The target is an acyl carrier protein from an Alphaproteobacteria bacterium, and the sequence used may represent only one domain of it. The binder is a 116-residue nanobody (VHH) that begins without a well-defined position on the target: the model cannot place it reliably. All structures and binding changes described here come from a structure prediction model's assessment of each variant's interface, and none is measured.

Target sequence: MSKRRSRHSPGPEAIAKAVSEMLCRVCEQPAVALPGDLPLAEVPNIDSLRLLQAIALLEEQFSIEIEVVALERLQRVRDIVAIISDALPEE

Starting design: EVQLVESGGGLVQAGGSLGLSCSASGLTVSDYEMGWYRQAPGKQREFVARILVIGIIWYADTVKGRFTISRDNAKNTVYLQMNSLKPEDTAVYYCSSRRSSEPTYWGQGTLVTVSS

Residues are numbered sequentially along each chain, without an antibody numbering scheme. Each candidate is made from the best design so far, called the baseline, and compared with it. Replacements are always in the binder.

## Candidate 1: Val53His

Binding is evaluated for Val53His, which is predicted to hurt it. This CDR2 replacement exchanges a small, branched hydrophobic side chain for a larger polar ring. Neither version is placed reliably, so contacts cannot explain the decline.

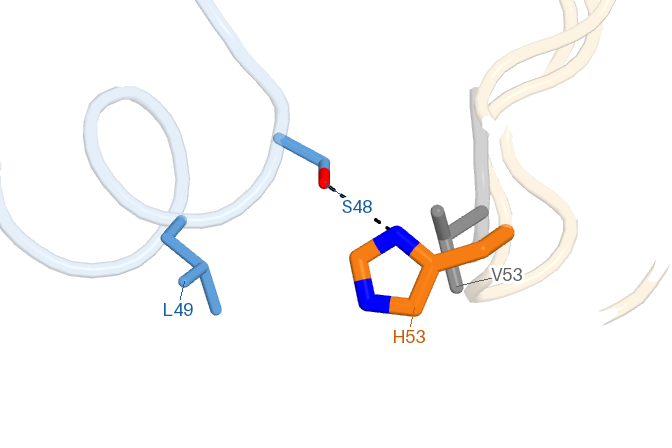
Val53His is shown near target Ser48 and Leu49, with the old side chain in gray, the new one in orange and the target's residues in blue. Throughout, dashed lines are the polar contacts of just the one model drawn; the text counts only contacts that most of the models share.

## Candidate 2: Glu33Leu

Consider Glu33Leu, in CDR1. Relative to the baseline, the predicted affinity is lowered. Leucine removes a negative charge and the ability to accept side-chain hydrogen bonds, but with the docking uncertain before and after, no particular interaction can be blamed.

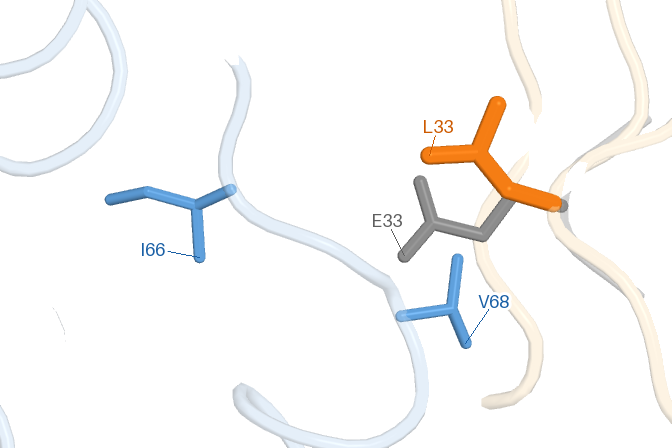
Glu33Leu is shown with target Ile66 and Val68, the old binder laid onto the new pose.

## Candidate 3: Leu52Met

Leu52Met, within CDR2, disfavors modelled binding. Methionine keeps the hydrophobic character of leucine in a longer, more flexible form. The binder still finds no settled position, leaving the cause open.

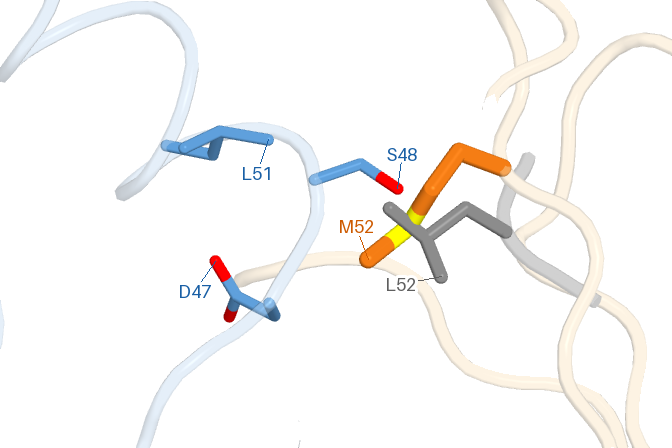
Leu52Met is shown beside target Asp47, Ser48 and Leu51.

## Candidate 4: Leu52Asp

Swap in Leu52Asp and the design is expected to be a weaker binder. The same CDR2 position now carries a short, charged side chain, which is costly to bury without polar partners. Whether that happens here is unknown, because the arrangement of the complex remains unresolved.

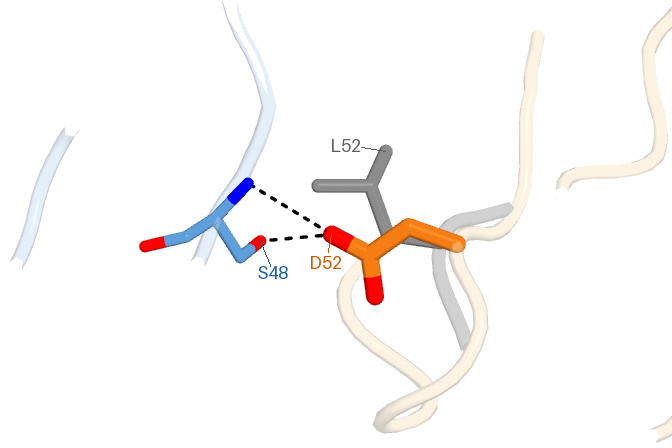
Leu52Asp is shown with target Ser48, the old binder laid onto the new pose.

## Candidate 5: Glu33Lys/Arg50Met/Ile54Ser

If Glu33Lys/Arg50Met/Ile54Ser is made, predicted binding is poorer. The set reverses a charge in CDR1, while in CDR2 it removes a positive charge and trades a hydrophobic group for a hydroxyl. No dependable interface emerges, and the effects cannot be separated.

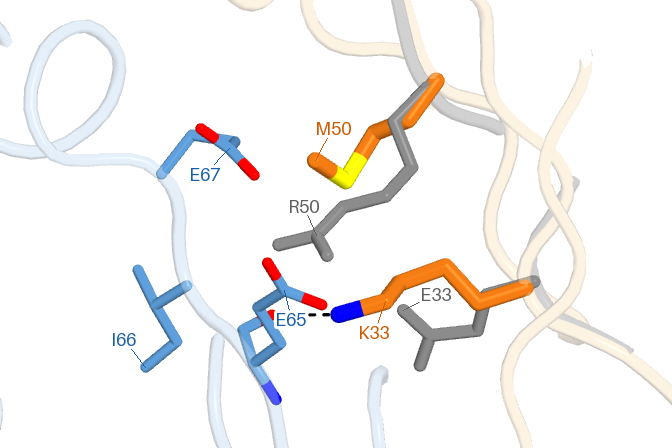
Glu33Lys and Arg50Met are shown with target Glu65, Ile66 and Glu67, the old binder laid onto the new pose.

## Candidate 6: Leu52Ser

Evaluation of Leu52Ser indicates that it hurts computed binding, again without trustworthy contacts. Flexible hydrophobic, acidic and small polar replacements have now all fallen below leucine. Its branched shape may suit this CDR2 position, although that is a weak inference from poorly placed complexes.

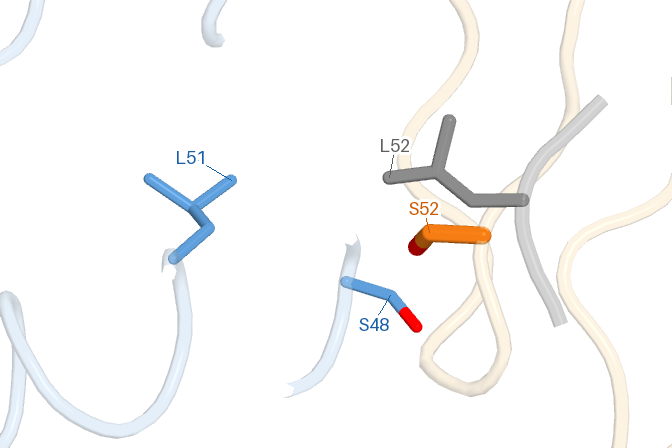
Leu52Ser is shown near target Ser48 and Leu51.

## Candidate 7: Glu33Thr

With Glu33Thr, predicted affinity is lowered relative to the baseline. Threonine can form hydrogen bonds, but it is neutral and shorter than glutamate. The orientation stays uncertain, so the result suggests only that a polar group alone does not substitute for the acid in CDR1.

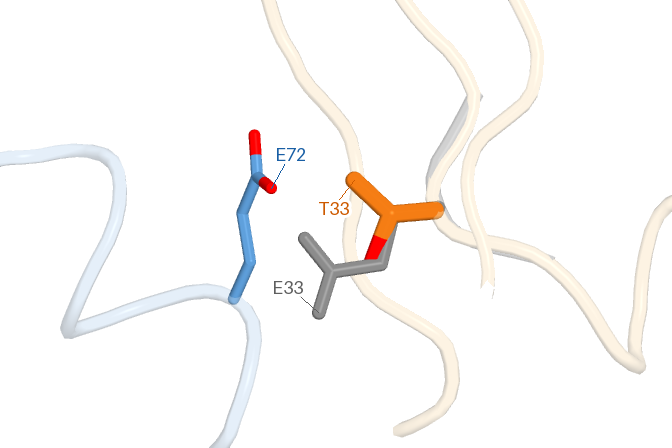
Glu33Thr is shown with target Glu72, the old binder laid onto the new pose.

## Candidate 8: Leu52Ile/Val53Met/Ile56Leu

Leu52Ile/Val53Met/Ile56Leu, all within CDR2, disfavors predicted binding. These replacements reshape the loop's hydrophobic surface without changing its charge. The model still cannot seat the binder with confidence, and no single replacement can be held responsible.

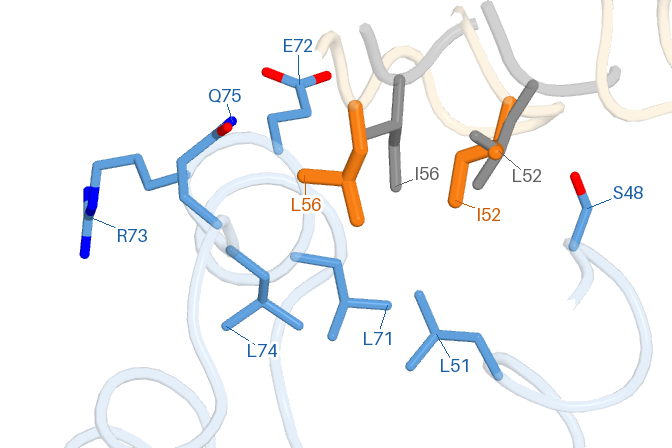
Ile56Leu and Leu52Ile are shown with target Ser48, Leu51 and the stretch from Leu71 to Gln75.

## Candidate 9: Ser100Thr

Swap in Ser100Thr and the design becomes a stronger binder in the prediction. Where the serine version has no reliable placement, this one docks in a defined way. Thr100, in CDR3, hydrogen-bonds to target Asp47 and rests against target Leu49, at the point where a loop enters a helix.

Threonine retains the hydroxyl of serine and adds a methyl group, a combination that plausibly suits an acid lying beside a hydrophobic residue. Its branching may also restrain CDR3. The replacement is carried forward into the new baseline.

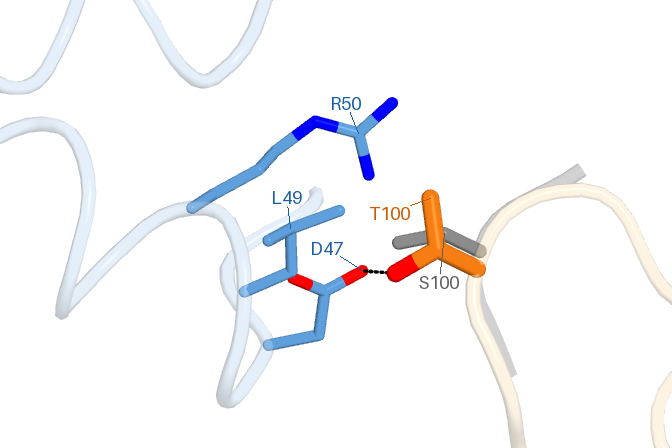
Ser100Thr is shown with target Asp47, Leu49 and Arg50.

## Candidate 10: Glu33Gln

If Glu33Gln is made, binding is predicted to be far poorer. In the baseline, binder Glu33 hydrogen-bonds to both the backbone and the side chain of target Ser48. With glutamine, the defined docking is lost.

The two side chains are nearly the same size, which points to the carboxylate as the important feature. Backbone NH groups at the start of a helix are good partners for a negative charge, and a neutral amide is probably a poor substitute. This reading also fits the earlier declines with leucine and threonine.

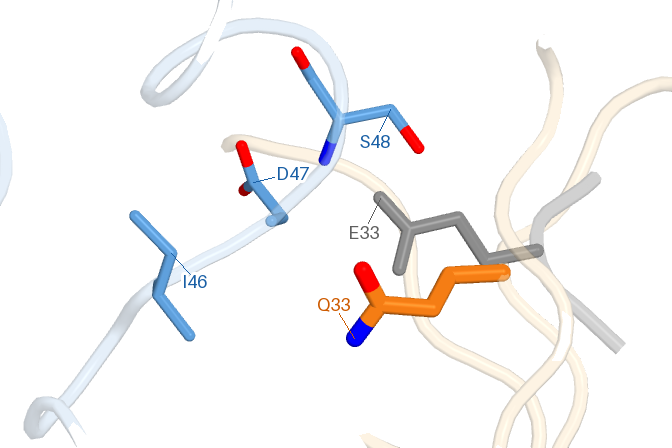
Glu33Gln is shown with target Ile46, Asp47 and Ser48.

## Candidate 11: Trp58Ile

Binding is evaluated for Trp58Ile, which hurts it severely in the model. Binder Trp58, in CDR2, nestles among target Leu40, Ala41, Ile46, Leu51 and Gln75 and hydrogen-bonds to the backbone of target Leu74. The isoleucine variant can no longer be positioned reliably.

Isoleucine is hydrophobic, but it has neither the broad surface of the indole ring nor its NH donor. The site appears to need more than a nonpolar group, although the contributions of size and hydrogen bonding cannot be distinguished.

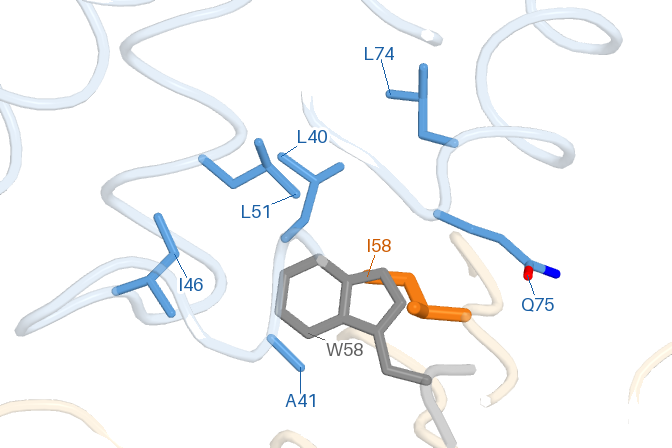
Trp58Ile is shown among target Leu40, Ala41, Ile46, Leu51, Leu74 and Gln75.

## Candidate 12: Ile57Leu/Arg99Lys/Ser101Asn

Consider Ile57Leu/Arg99Lys/Ser101Asn. Relative to the baseline, predicted affinity is raised. In CDR2, position 57 keeps its backbone hydrogen bond to target Gln75, an interaction that does not require a particular side chain. In CDR3, neither arginine nor lysine at 99 engages the target consistently, and Asn101 only grazes target Arg50, where serine had no stable contact.

Nearby, binder Ile54 comes to lie against target Ser48 as binder Leu52 loses that contact. A subtle resettling of the loops may be involved, but these shifts do not clearly explain the gain or credit any one replacement. All three enter the baseline.

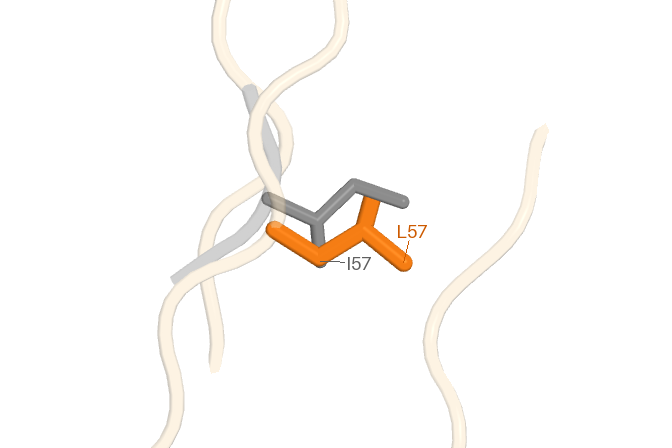
Ile57Leu is shown with no target residue close enough to be drawn.

## Candidate 13: Arg50Leu/Trp58Ile/Tyr59Thr

Arg50Leu/Trp58Ile/Tyr59Thr, within CDR2, strongly disfavors modelled binding. In the baseline, binder Arg50 hydrogen-bonds to the backbone of target Ile46, Trp58 occupies its largely hydrophobic site, and Tyr59 brushes target Gln75. The variant has no stable placement.

Leucine cannot reproduce the side-chain hydrogen bonding of arginine. However, Trp58Ile alone already causes a large predicted loss, so this candidate says little about positions 50 and 59 individually.

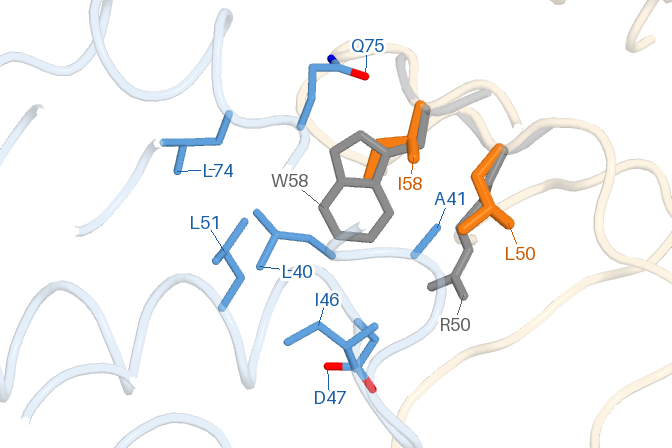
Trp58Ile and Arg50Leu are shown with target residues including Ala41, Ile46, Leu51 and Leu74, the variant laid onto the earlier design's pose.

## Candidate 14: Arg50Tyr/Trp58Gly/Arg98Met

Swap in Arg50Tyr/Trp58Gly/Arg98Met and the design is expected to be a much weaker binder. Besides altering the CDR2 contacts just described, the set removes Arg98 from CDR3. That arginine lies along target Asn45 and hydrogen-bonds to the backbone of Asn45 and Ile46, although it also sits near the like charge of target Arg50.

The docking again becomes uncertain. Any relief of charge repulsion is apparently outweighed, and removal of the tryptophan side chain is a likely contributor, though it is not isolated here.

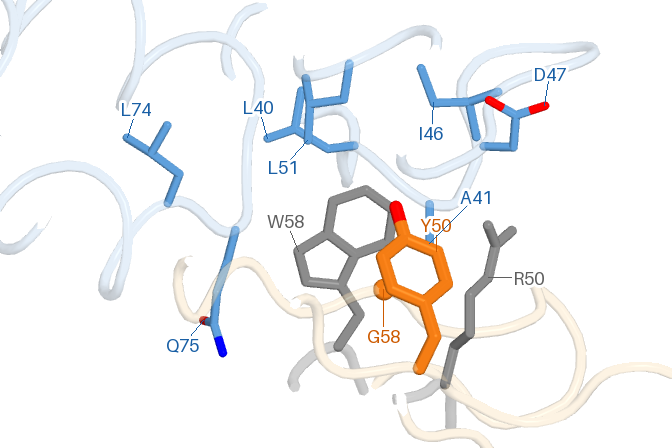
Trp58Gly and Arg50Tyr are shown with target residues including Leu40, Ile46, Asp47 and Gln75.

## Candidate 15: Ile54Leu

If Ile54Leu is made, predicted binding is poorer. Binder Ile54, in CDR2, contacts target Ser48 and Leu52, whereas leucine retains only the contact with target Leu52. Binder Leu52 and Val53 now meet target Ser48, binder Ile56 parts from target Glu72, and binder Glu33 lies close to the like charge of target Asp47.

Since the two side chains are isomers, the difference is probably one of shape. Moving the branch point seems to shift the fit against the helix, and the proximity of the two acids may add a penalty.

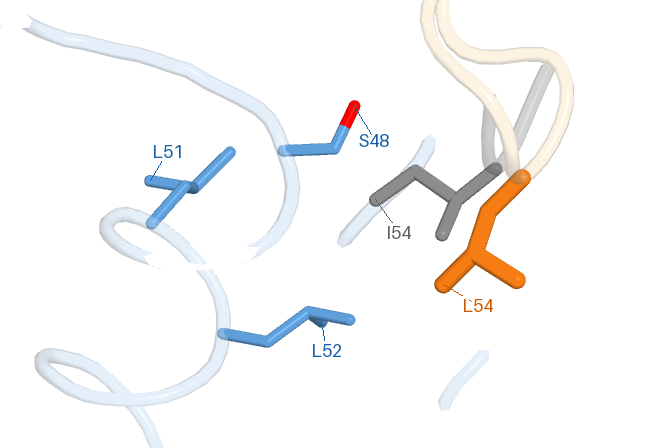
Ile54Leu is shown with target Ser48, Leu51 and Leu52.

## Candidate 16: Glu33Asp

Binding is evaluated for Glu33Asp, which helps it greatly in the prediction. Like glutamate, aspartate touches target Ser48 and hydrogen-bonds to its backbone and side chain, but it no longer presses against target Asp47. Binder Thr100 gains a backbone hydrogen bond to Asp47, while binder Ile56 loses its contact with target Glu72.

The shorter acid plausibly preserves the interaction with the helix start while crowding a like charge less, letting CDR3 engage more fully. This fits the whole series at position 33, in which only another carboxylate improves on glutamate. Asp33 is carried forward.

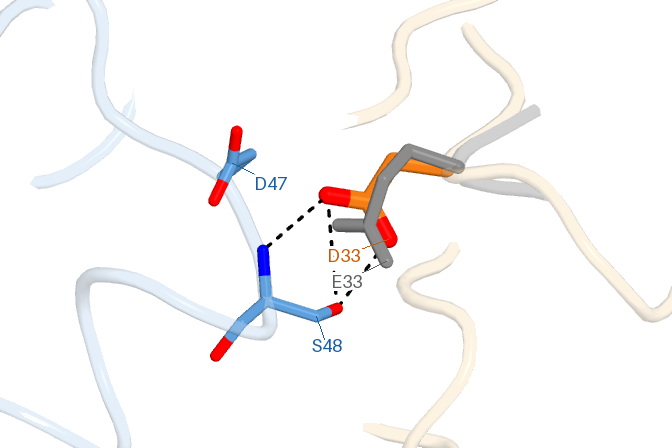
Glu33Asp is shown with target Asp47 and Ser48.

## The resulting design and the target's preferences

The best design overall is candidate 16, which carries Glu33Asp/Ile57Leu/Arg99Lys/Ser100Thr/Ser101Asn. Its predicted binding is far better than that of the starting design, and its interface is modelled with confidence.

Final design: EVQLVESGGGLVQAGGSLGLSCSASGLTVSDYDMGWYRQAPGKQREFVARILVIGILWYADTVKGRFTISRDNAKNTVYLQMNSLKPEDTAVYYCSSRKTNEPTYWGQGTLVTVSS

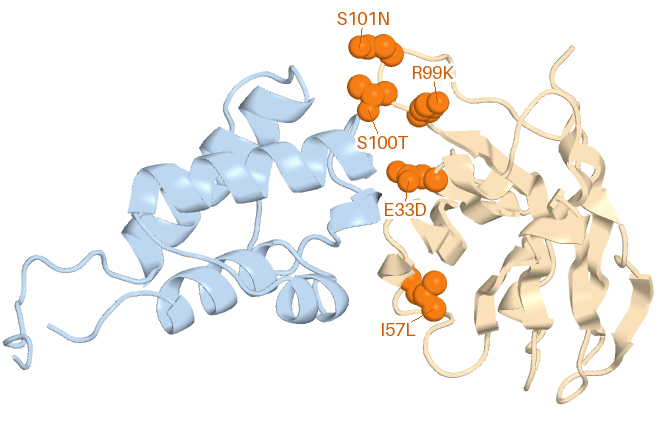
The whole final complex is shown with the target in pale blue, the binder in pale orange and the side chains that differ from the start as orange spheres.

The predictions favor a binder that grips the junction of loop and helix at target Asp47, Ser48 and Leu49. This calls for a short acid at binder position 33, facing Ser48, and threonine at 100, pairing with Asp47 and touching Leu49. They also favor tryptophan at 58, covering the patch around target Leu40, Ala41, Ile46 and Leu51 while bonding to the backbone of Leu74. At binder position 54, isoleucine is preferred to leucine against target Leu52.

The supporting contacts are less well tested. Binder Arg50 hydrogen-bonds to the backbone of target Ala41 and Ile46, binder Arg98 lies against target Asp47, and binder Asp61 forms a salt bridge with target Arg76. Binder Phe47 and Ile56 add nonpolar contacts with target Ala41 and Leu71, respectively, and the backbone at binder positions 53 and 57 bonds to target Ser48 and Gln75.

The predictions argue most strongly against neutralizing position 33 or shrinking Trp58. More tentatively, they discourage crowding target Asp47 with another acid and replacing the branched hydrophobic residues at binder positions 52 to 54.